Reshaping a minibinder for a YtkA-like domain

The starting design is a 65-residue minibinder whose two helices lie across the strands and neighboring loops of its target, a YtkA-like domain-containing protein from Bacillales. All structures and outcomes here are computed, and none has been measured in an experiment.

Target sequence: MDKKKWVIPFLFLVSLLAGCSSSEEEFIFPEAAFTMSSDIVKVDEPLTLEVKVTAAEKEVNDADVSFEYWLEEKADEEHTKIPAENAGKGTYTGEISLSEPGVYSVYFHADALDMHLMDKYQFTVTE

Starting binder sequence: NEIEAEVRILRKMREYLERLIRYIYESGESMSPSELRKEIRGLRRQERRFRYFARRVARKAAAAQ

A model of the two together, with the target as the first chain:
């Protein structure tokens, strides 16, 4: 990539303001990858949830991970929250089994390296 | 290169900030006041880290000219 094309006009002003910054250590950010065993299951069939947490491509084994899910039809009611199990190798798992058919949403929540990583997904429970 | 990698990190940080804002918007009415305050403090912390890193990338981009 051409470095000259990367710079925008106002960055010069920002650079002047930052000129007195002290040296900084390497800045590391975590990432989370979510998977489900399926996006459709039958009533009372288990659905497995998984989050893989990494930082600088290394496994993070001390994240605080949980799942929050609800039936979309009842989204304004209280959501169900469960802690994940730490399966090692940066992997955190949950299992849910539901008796009411419908479309559900699920958040994963991962607190790692002082960041709250999260995203929302959907799955369907059929009779 | 290093600047390209750091821009990718900034994009990921922005995405996480947007998701946290959406979470607070969608779930804030169901939170207790103490839970909401905790989430807002977390959001402020992540926003500060984003701004800090963005300024660092801007310094590196300016130095590369």
């Amino acid at each position: 990539m051409d470095k000259k094309k990367w710079v925008i006009p106002f960055l010069f002003l920002v650079s002047l303001l930052a000129g007195c910054s002290s040296s900084e250590e390497e800045f590391i950010f975590p990432e989370a990858a979510f998977t489900m065993s399926s996006d459709i299951v039958k009533v009372d069939e288990p659905l497995t949830l998984e989050v893989k947490v990494t930082a600088a491509e290394k496994e993070v084994n001390d994240a605080d991970v949980s799942f929050e899910y609800w039936l979309e039809e009842k989204a304004d009611e209280e959501h169900t929250k469960i802690p994940a199990e730490n399966a090692g190798k940066g992997t955190y798992t949950g299992e849910i089994s539901l008796s009411e058919p419908g479309v559900y949403s699920v958040y994963f929540h991962a607190d790692a390296l002082d960041m709250h990583l999260m995203d929302k997904y959907q799955f369907t429970v059929t009779e | 290169n290093e600047i390209e990698a750091e821009v990718r990190i900034l994009r990921k940080m922005r995405e996480y900030l947007e998701r946290l804002i959406r979470y607070i918007y969608e779930s804030g009415e169901s939170m207790s006041p103490s839970e909401l305050r905790k989430e807002i403090r977390g959001l402020r912390r992540q926003e500060r880290r984003f701004r800090y890193f963005a300024r660092r990338v801007a310094r590196k981009a300016a130095a590369a000219q």

The binder's first helix runs from the target's Phe27 and Phe29 past Leu117 and Met118 to Tyr107 and His109. Its second helix covers the target's Asp114, Met115 and His116 and also reaches Phe27. Each mutant is built on, and compared with, the working design, meaning the best so far. Mutations always refer to binder residues.

Tyr52, in the second helix, rests on the target's Phe27. Is Tyr52→Asn a gain or a loss for binding? Seemingly neither, by prediction. Asn52 has no lasting contact, and the binder's Glu26 loses its hydrogen bond to the target's Tyr107, yet these interactions appear dispensable. The starting design stays.

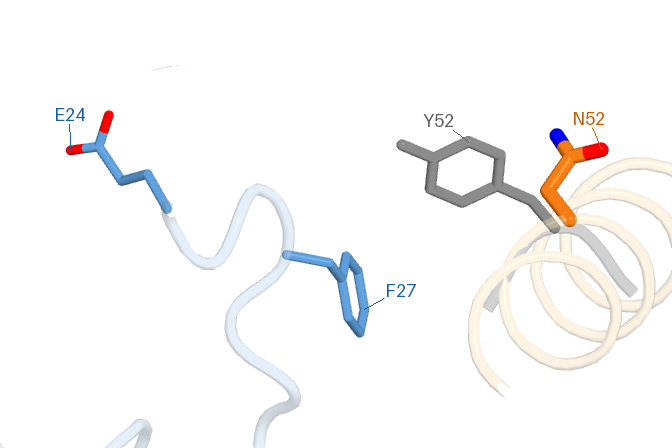
Tyr52→Asn near target Glu24 and Phe27, with the old side chain gray, the new one orange and target residues blue. In every panel, a dashed line is a polar contact in that particular model; only those that persist from model to model count as bonds in the text.

Arg59, near the end of that helix, leans on the target's Ala18. True or false: Arg59→Asp would outperform the working design? False, the two are predicted to tie. Asp59 lets go of the target, suggesting that this peripheral contact contributes little, and the mutation is dropped.

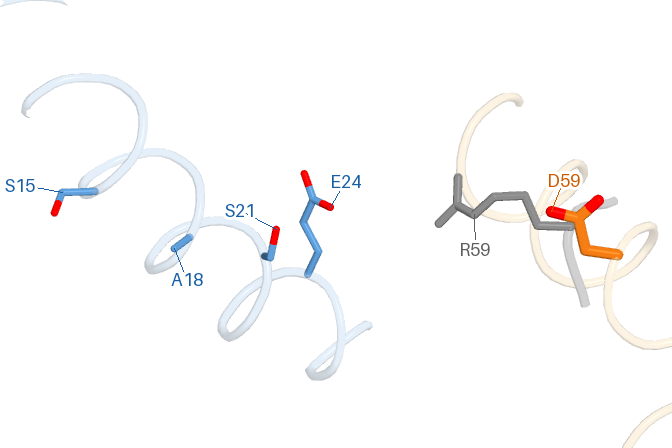
Arg59→Asp near target Ser15, Ala18, Ser21 and Glu24.

Ile3, early in the first helix, has no stable target contact, while Phe53 in the second lies against the target's Phe27. Does Ile3→Val + Phe53→Val tend to improve or spoil binding? It tends to improve modeled binding, and both mutations enter the working design. Neither valine steadily touches the target. The binder's Lys12 meets target Phe29 while its Ile9 leaves it, and its Gln46 and Arg49 also lose interactions. These changes do not readily explain the gain.

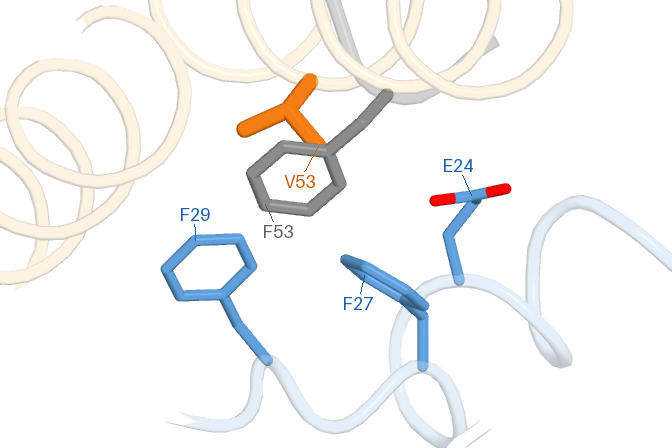
Phe53→Val near target Glu24, Phe27 and Phe29.

In the first helix, Tyr16 touches the target's Phe29 and Leu117 and hydrogen-bonds to its Ala32 backbone, Arg19 lies on target Met118 and forms a salt bridge with Asp119, and Ser27 makes no regular contact. Gln46, in the second, touches target Met115. What comes of Tyr16→Gln + Arg19→Ile + Ser27→Phe + Gln46→Asn? A predicted improvement, and all four are carried forward.

Gln16 keeps target Leu117 and hydrogen-bonds to the Met118 backbone. Ile19 covers target Met118 and Asp119 without the salt bridge, the binder's new Phe27 reaches target Trp70 and His79, and Asn46 adds packing and a backbone hydrogen bond at target His116. Added aromatic contact and backbone bonding plausibly help, though no single mutation can take the credit.

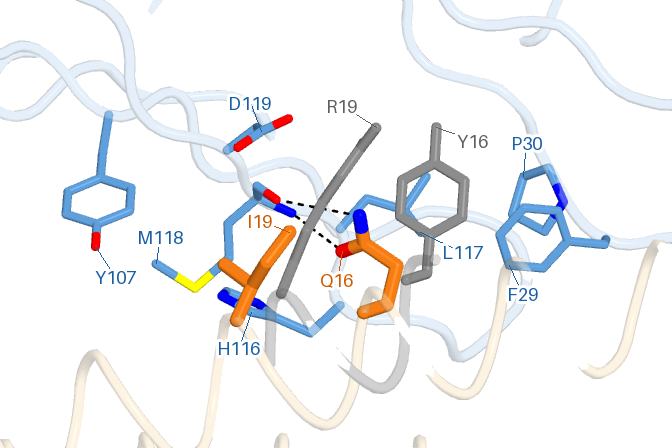
Tyr16→Gln and Arg19→Ile near target Phe29, Leu117, Met118 and Asp119.

Arg48, in the second helix, only grazes the target's Asp114. How would affinity compare with Arg48→Lys alone? Predicted affinity is roughly unchanged. Lys48 keeps the charge and has no steady partner, as suits a marginal position. The working design keeps arginine.

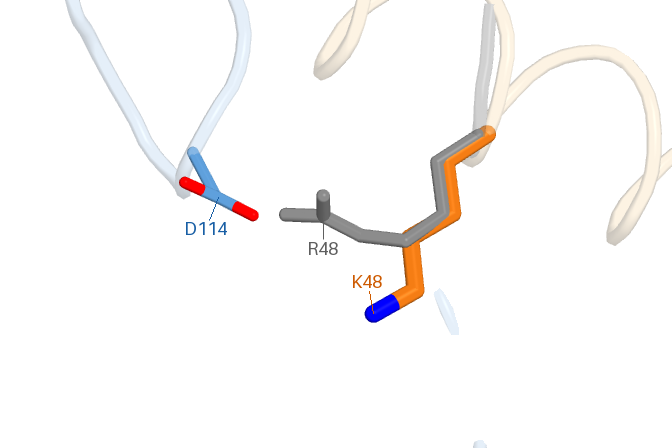
Arg48→Lys beside target Asp114.

Tyr23, in the first helix, hydrogen-bonds to the target's Glu68 and nestles against its Tyr107, His109 and Met118. The binder's Phe27 sits on target Trp70 and His79, while Gly42 and Arg48 brush target His116 and Asp114, respectively. Is binding weaker or stronger with Tyr23→Glu + Phe27→His + Gly42→Asn + Arg48→Lys? Much weaker, the prediction says, so the set is discarded. Asn42 hydrogen-bonds to target His116 and Glu23 to target Tyr107, but Glu23 loses Glu68 and His109, and neither His27 nor Lys48 holds a contact. Giving up the tyrosine and phenylalanine is the likely cost, especially with an acid placed near the target's Glu68.

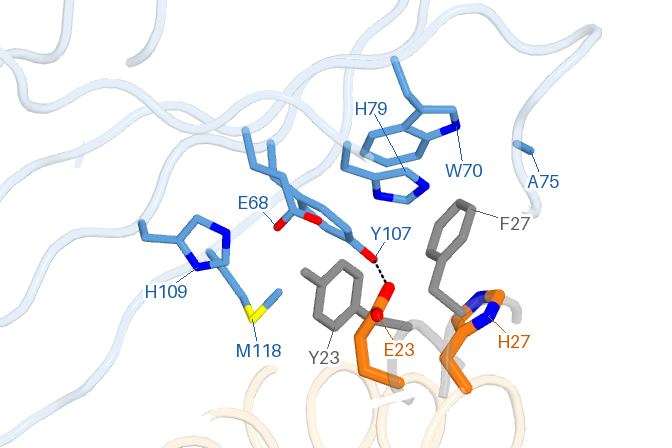
Tyr23→Glu and Phe27→His near target Glu68, Trp70, His79, Tyr107 and His109.

Ile19 covers the target's Met118 and Asp119, and the binder's Phe27 meets target Trp70 and His79. Is Ile19→Met + Phe27→Met a gain or a loss? Seemingly a large loss in predicted binding, and it is set aside. Both methionines keep the same partners, so contacts alone do not explain it. Flexible chains may fit less snugly than a branched side chain and a flat ring.

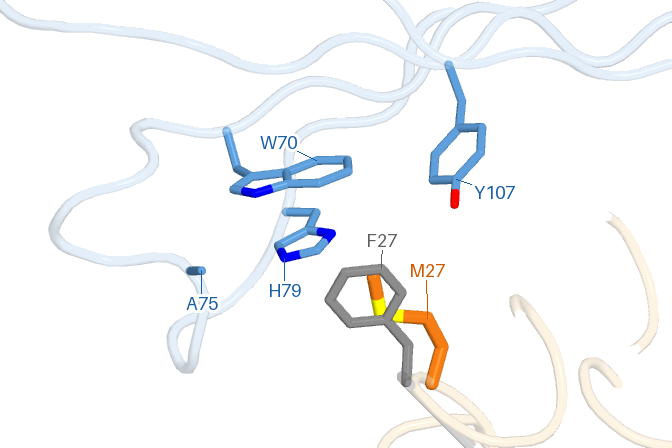
Phe27→Met near target Trp70, Ala75, His79 and Tyr107.

Arg45, in the second helix, forms salt bridges with the target's Asp111 and Asp114. True or false: Phe27→Thr + Arg45→Ala, which also replaces the ring on target Trp70 and His79, would outperform the working design? False, it is expected to underperform and is not kept. Thr27 scarcely reaches target His79, and Ala45 scarcely reaches target Asp114. Lost ring packing, lost charge pairing or both could be responsible.

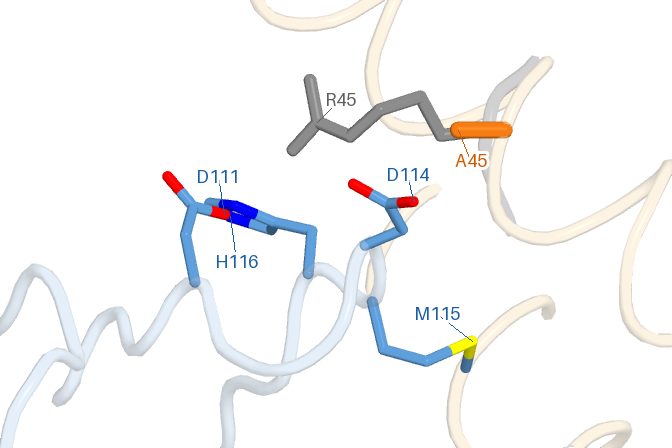
Arg45→Ala near target Asp111, Asp114, Met115 and His116.

Arg49, in the second helix, touches the target's Phe27 and Met115 and pairs with its Asp114, while Tyr23 occupies the patch by target Glu68. Does Tyr23→Arg + Arg49→Glu improve or spoil binding? It badly spoils modeled binding and is rejected. Arg23 keeps the tyrosine's neighbors and forms a salt bridge with target Glu68. Glu49, however, brings negative charge close to target Asp114, which also loses its bridge to the binder's Arg45. Repulsion and the missing ring may both contribute.

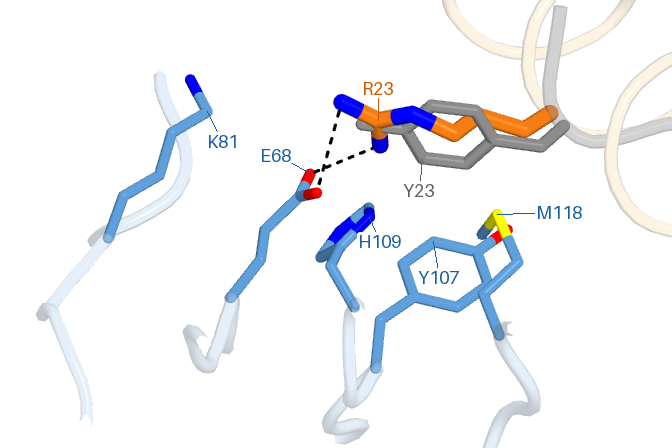
Tyr23→Arg near target Glu68, Tyr107, His109 and Met118.

Gly42, in the second helix, makes only glancing contact with the target's His116. What is the outcome of Gly42→Lys? A computed improvement, and lysine joins the working design. Lys42 lies against target His116, which the binder's Leu20 leaves, and its Arg45 gains a hydrogen bond to the target's Asp114 backbone. Lysine probably helps by filling empty space near an acidic patch, and it also favors a helix more than glycine does.

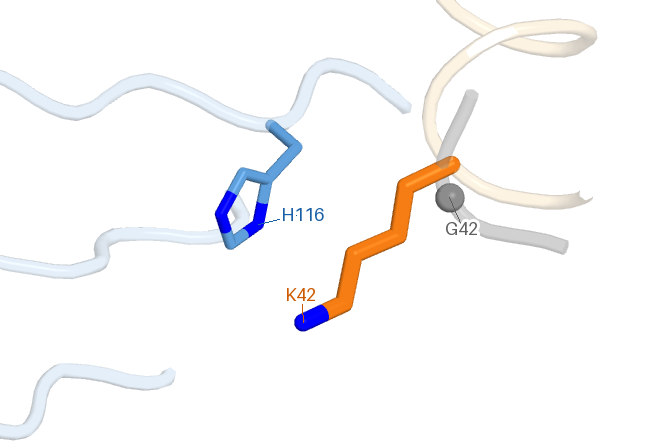
Gly42→Lys beside target His116.

Imagine changing only Tyr23, with its hydrogen bond to the target's Glu68 and its packing on Tyr107, His109 and Met118. How would affinity compare with Tyr23→Lys? Predicted affinity is far lower, so tyrosine stays. The binder shifts, leaving Lys23 on target His116 and Met118. The binder's Gln16 moves off target Leu117, and its Lys12 loses a salt bridge to target Glu31. This isolated change suggests that the tyrosine holds the first helix in place.

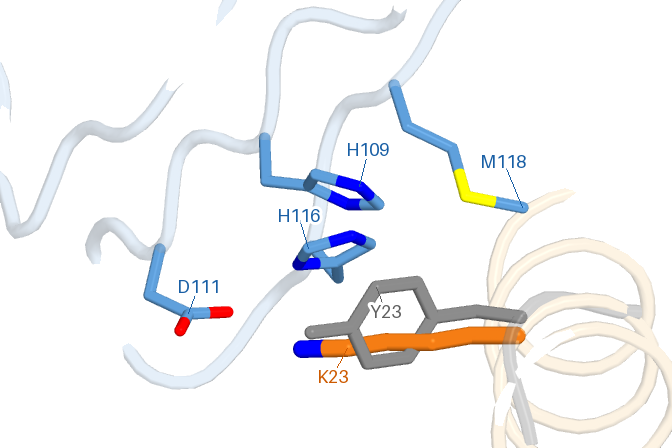
Tyr23→Lys near target His109, Asp111, His116 and Met118, with the old binder laid onto the new pose.

Leu20, in the first helix, rests on the target's Met118. Weaker or stronger with Leu20→His? Neither, according to the model, and leucine remains. His20 touches target His116 as well as Met118, while the binder's Arg45 loses its bridge to target Asp114, so the effects may cancel.

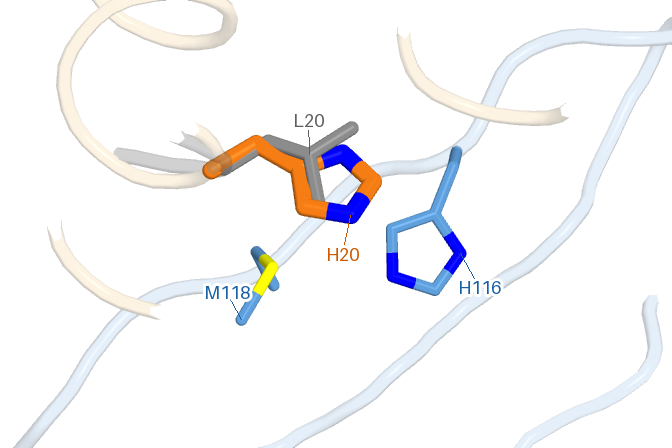
Leu20→His near target His116 and Met118, with the old binder laid onto the new pose.

Arg11, also in the first helix, has no lasting target contact, unlike Leu20 on target Met118. Is Arg11→Gly + Leu20→His a gain or a loss? The prediction is a wash, and neither is adopted. Gly11 stays clear of the target, His20 again meets target His116 and Met118, and the binder's Lys42 pairs with target Asp111. Both mutated positions seem to tolerate these swaps.

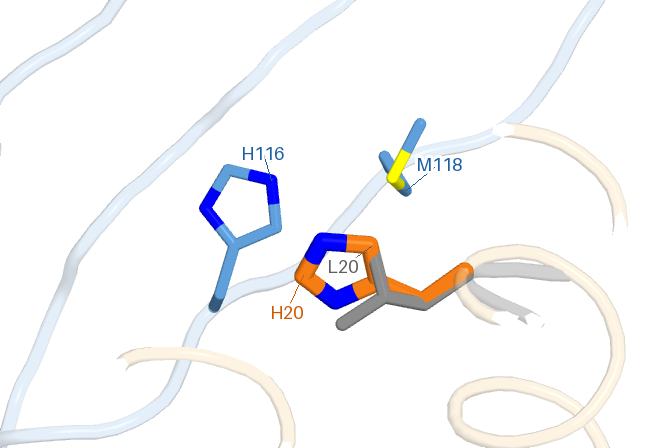
Leu20→His beside target His116 and Met118.

Leu20 and Tyr23 share the target's Met118, with the tyrosine also reaching Glu68, Tyr107 and His109. True or false: Leu20→His + Tyr23→Lys would outperform the working design? False, it is predicted to underperform and is dropped. His20 keeps target Met118, and Lys23 bridges to target Glu68 while touching Tyr107 and Met118, but misses His109. The binder's Glu26 also pairs with target Lys120. Salt bridges apparently cannot replace the ring's fit.

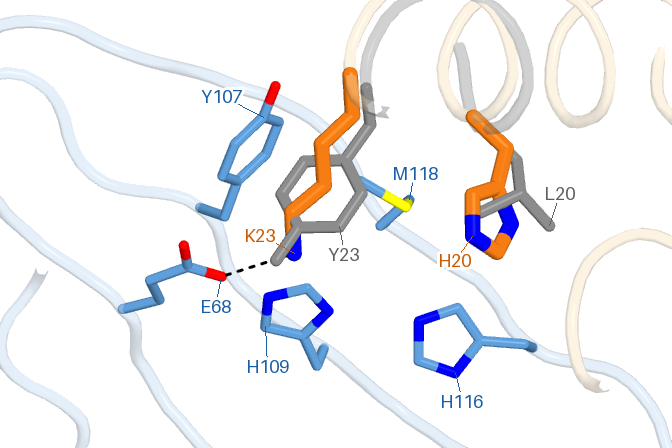
Leu20→His and Tyr23→Lys near target Glu68, Tyr107, His109, His116 and Met118.

Tyr23 bonds to the target's Glu68, and Arg45 to its Asp111 and Asp114. Does Tyr23→Lys + Arg45→Gln improve or spoil binding? It severely spoils computed binding and is not kept. Lys23 lies on target His116 and Met118, while Gln45 touches target Asp114 without a salt bridge. Since Tyr23→Lys alone also fares very poorly, the glutamine's share is unclear.

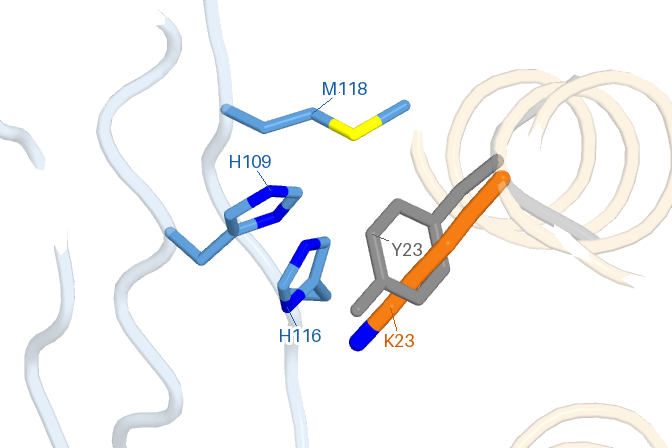
Tyr23→Lys near target His109, His116 and Met118, with the old binder laid onto the new pose.

Asn46 fits against the target's Met115 and His116 and hydrogen-bonds to the latter's backbone. What comes of Asn46→His? A reduction in predicted binding, so asparagine stays. His46 preserves the hydrogen bond but no longer packs against target His116. The binder's Met13 loses target Met115, and its Arg45 loses target Asp111, suggesting that the bulkier ring disturbs a close fit.

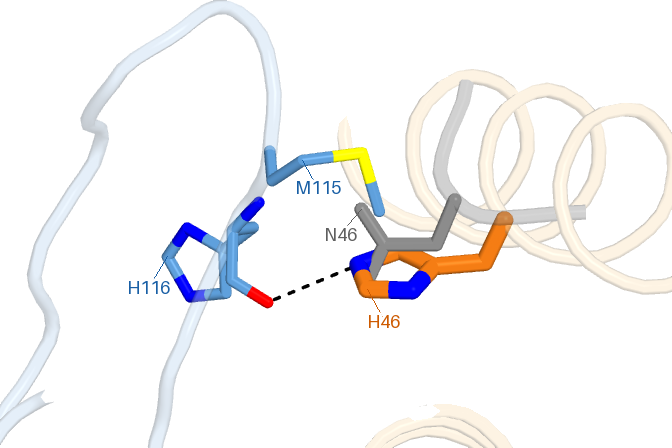
Asn46→His beside target Met115 and His116.

Phe50, in the second helix, has no steady target contact, whereas Tyr23 sits among the target's Glu68, Tyr107, His109 and Met118. How would affinity compare with Tyr23→Lys + Phe50→Ala? It is expected to be far lower, and the mutant is discarded. The binder shifts, Lys23 bonds to target Asp111 and His116, and Ala50 remains out of contact. The binder's Gln16 loses its hold on target Leu117 and the Met118 backbone. The missing tyrosine could account for this by itself.

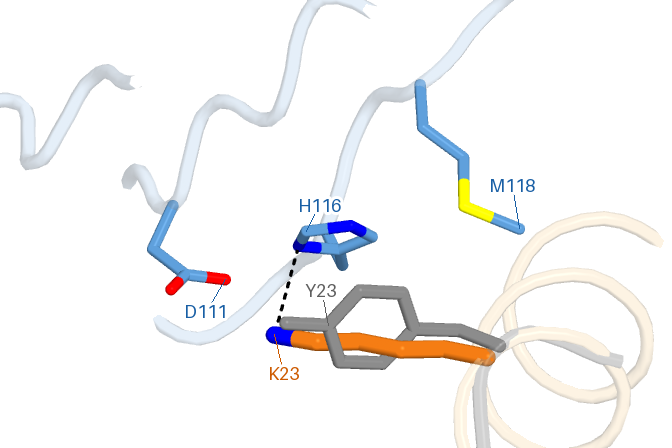
Tyr23→Lys near target Asp111, His116 and Met118, with the old binder laid onto the new pose.

Ile9 touches the target's Phe29, Ile19 its Met118 and Asp119, and Tyr52 its Phe27. Arg56 lies on target Glu26 and hydrogen-bonds to the target's Phe27 backbone. Weaker or stronger with Ile9→Gly + Ile19→Phe + Tyr52→Gln + Arg56→Val? Much weaker in the model, and none is retained. Phe19 and Gln52 keep their partners, but Gly9 hardly reaches target Phe29, and Val56 touches target Glu25 and Phe27 without the hydrogen bond. The binder's Met13 and Arg49 also leave target Phe27. A loosened grip on this loop is plausible, though the causes cannot be separated.

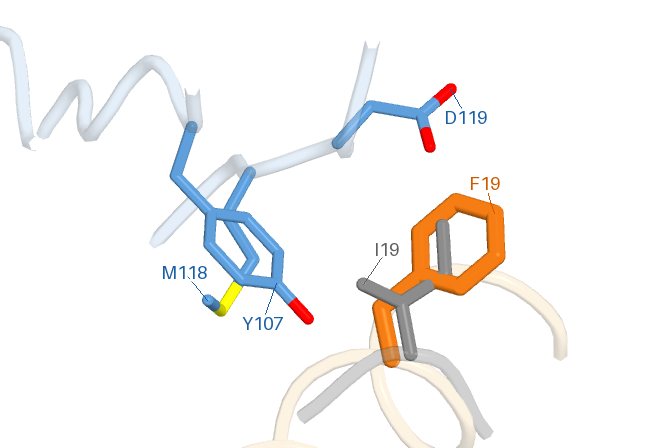
Ile19→Phe near target Tyr107, Met118 and Asp119.

The best design overall carries Ile3→Val + Tyr16→Gln + Arg19→Ile + Ser27→Phe + Gly42→Lys + Gln46→Asn + Phe53→Val. It is predicted to bind far better than the starting design, with a confidently modeled interface.

Final binder sequence: NEVEAEVRILRKMREQLEILIRYIYEFGESMSPSELRKEIRKLRRNERRFRYVARRVARKAAAAQ

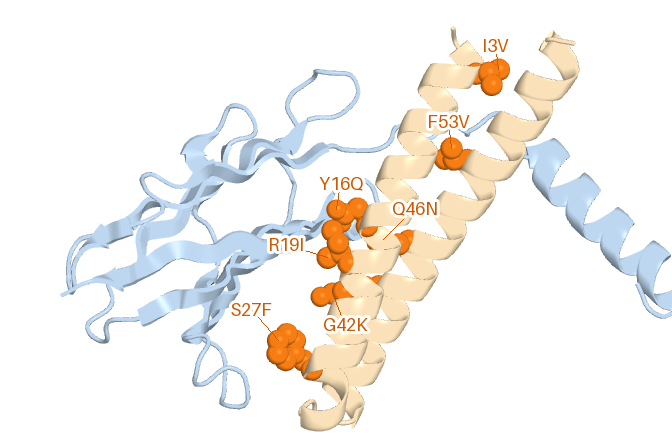
The final complex, with the target pale blue, the binder pale orange and side chains that differ from the start as orange spheres.

For this target, the predictions most clearly favor tyrosine at binder position 23, offering a ring to the target's Tyr107, His109 and Met118 and a hydroxyl to its Glu68. Every mutant with a charged residue there fares worse. They also favor phenylalanine at binder position 27 against target Trp70 and His79, and branched isoleucine at 19 over target Met118, although these were only changed alongside other positions. The binder's Gln16 and compact Asn46 supply hydrogen bonds to the target backbone, while its Ile9 and Met13 give nonpolar cover to target Phe29.

On the second helix, the predictions favor lysine at 42 against the target's His116, and arginines at 45 and 49 facing its acidic Asp111 and Asp114 patch. They argue against an acid at binder position 49, a bulkier histidine at 46, or trading aromatic packing for salt bridges at 23. Binder positions 11, 20, 48, 52 and 59 appear more forgiving, at least of the substitutions tried.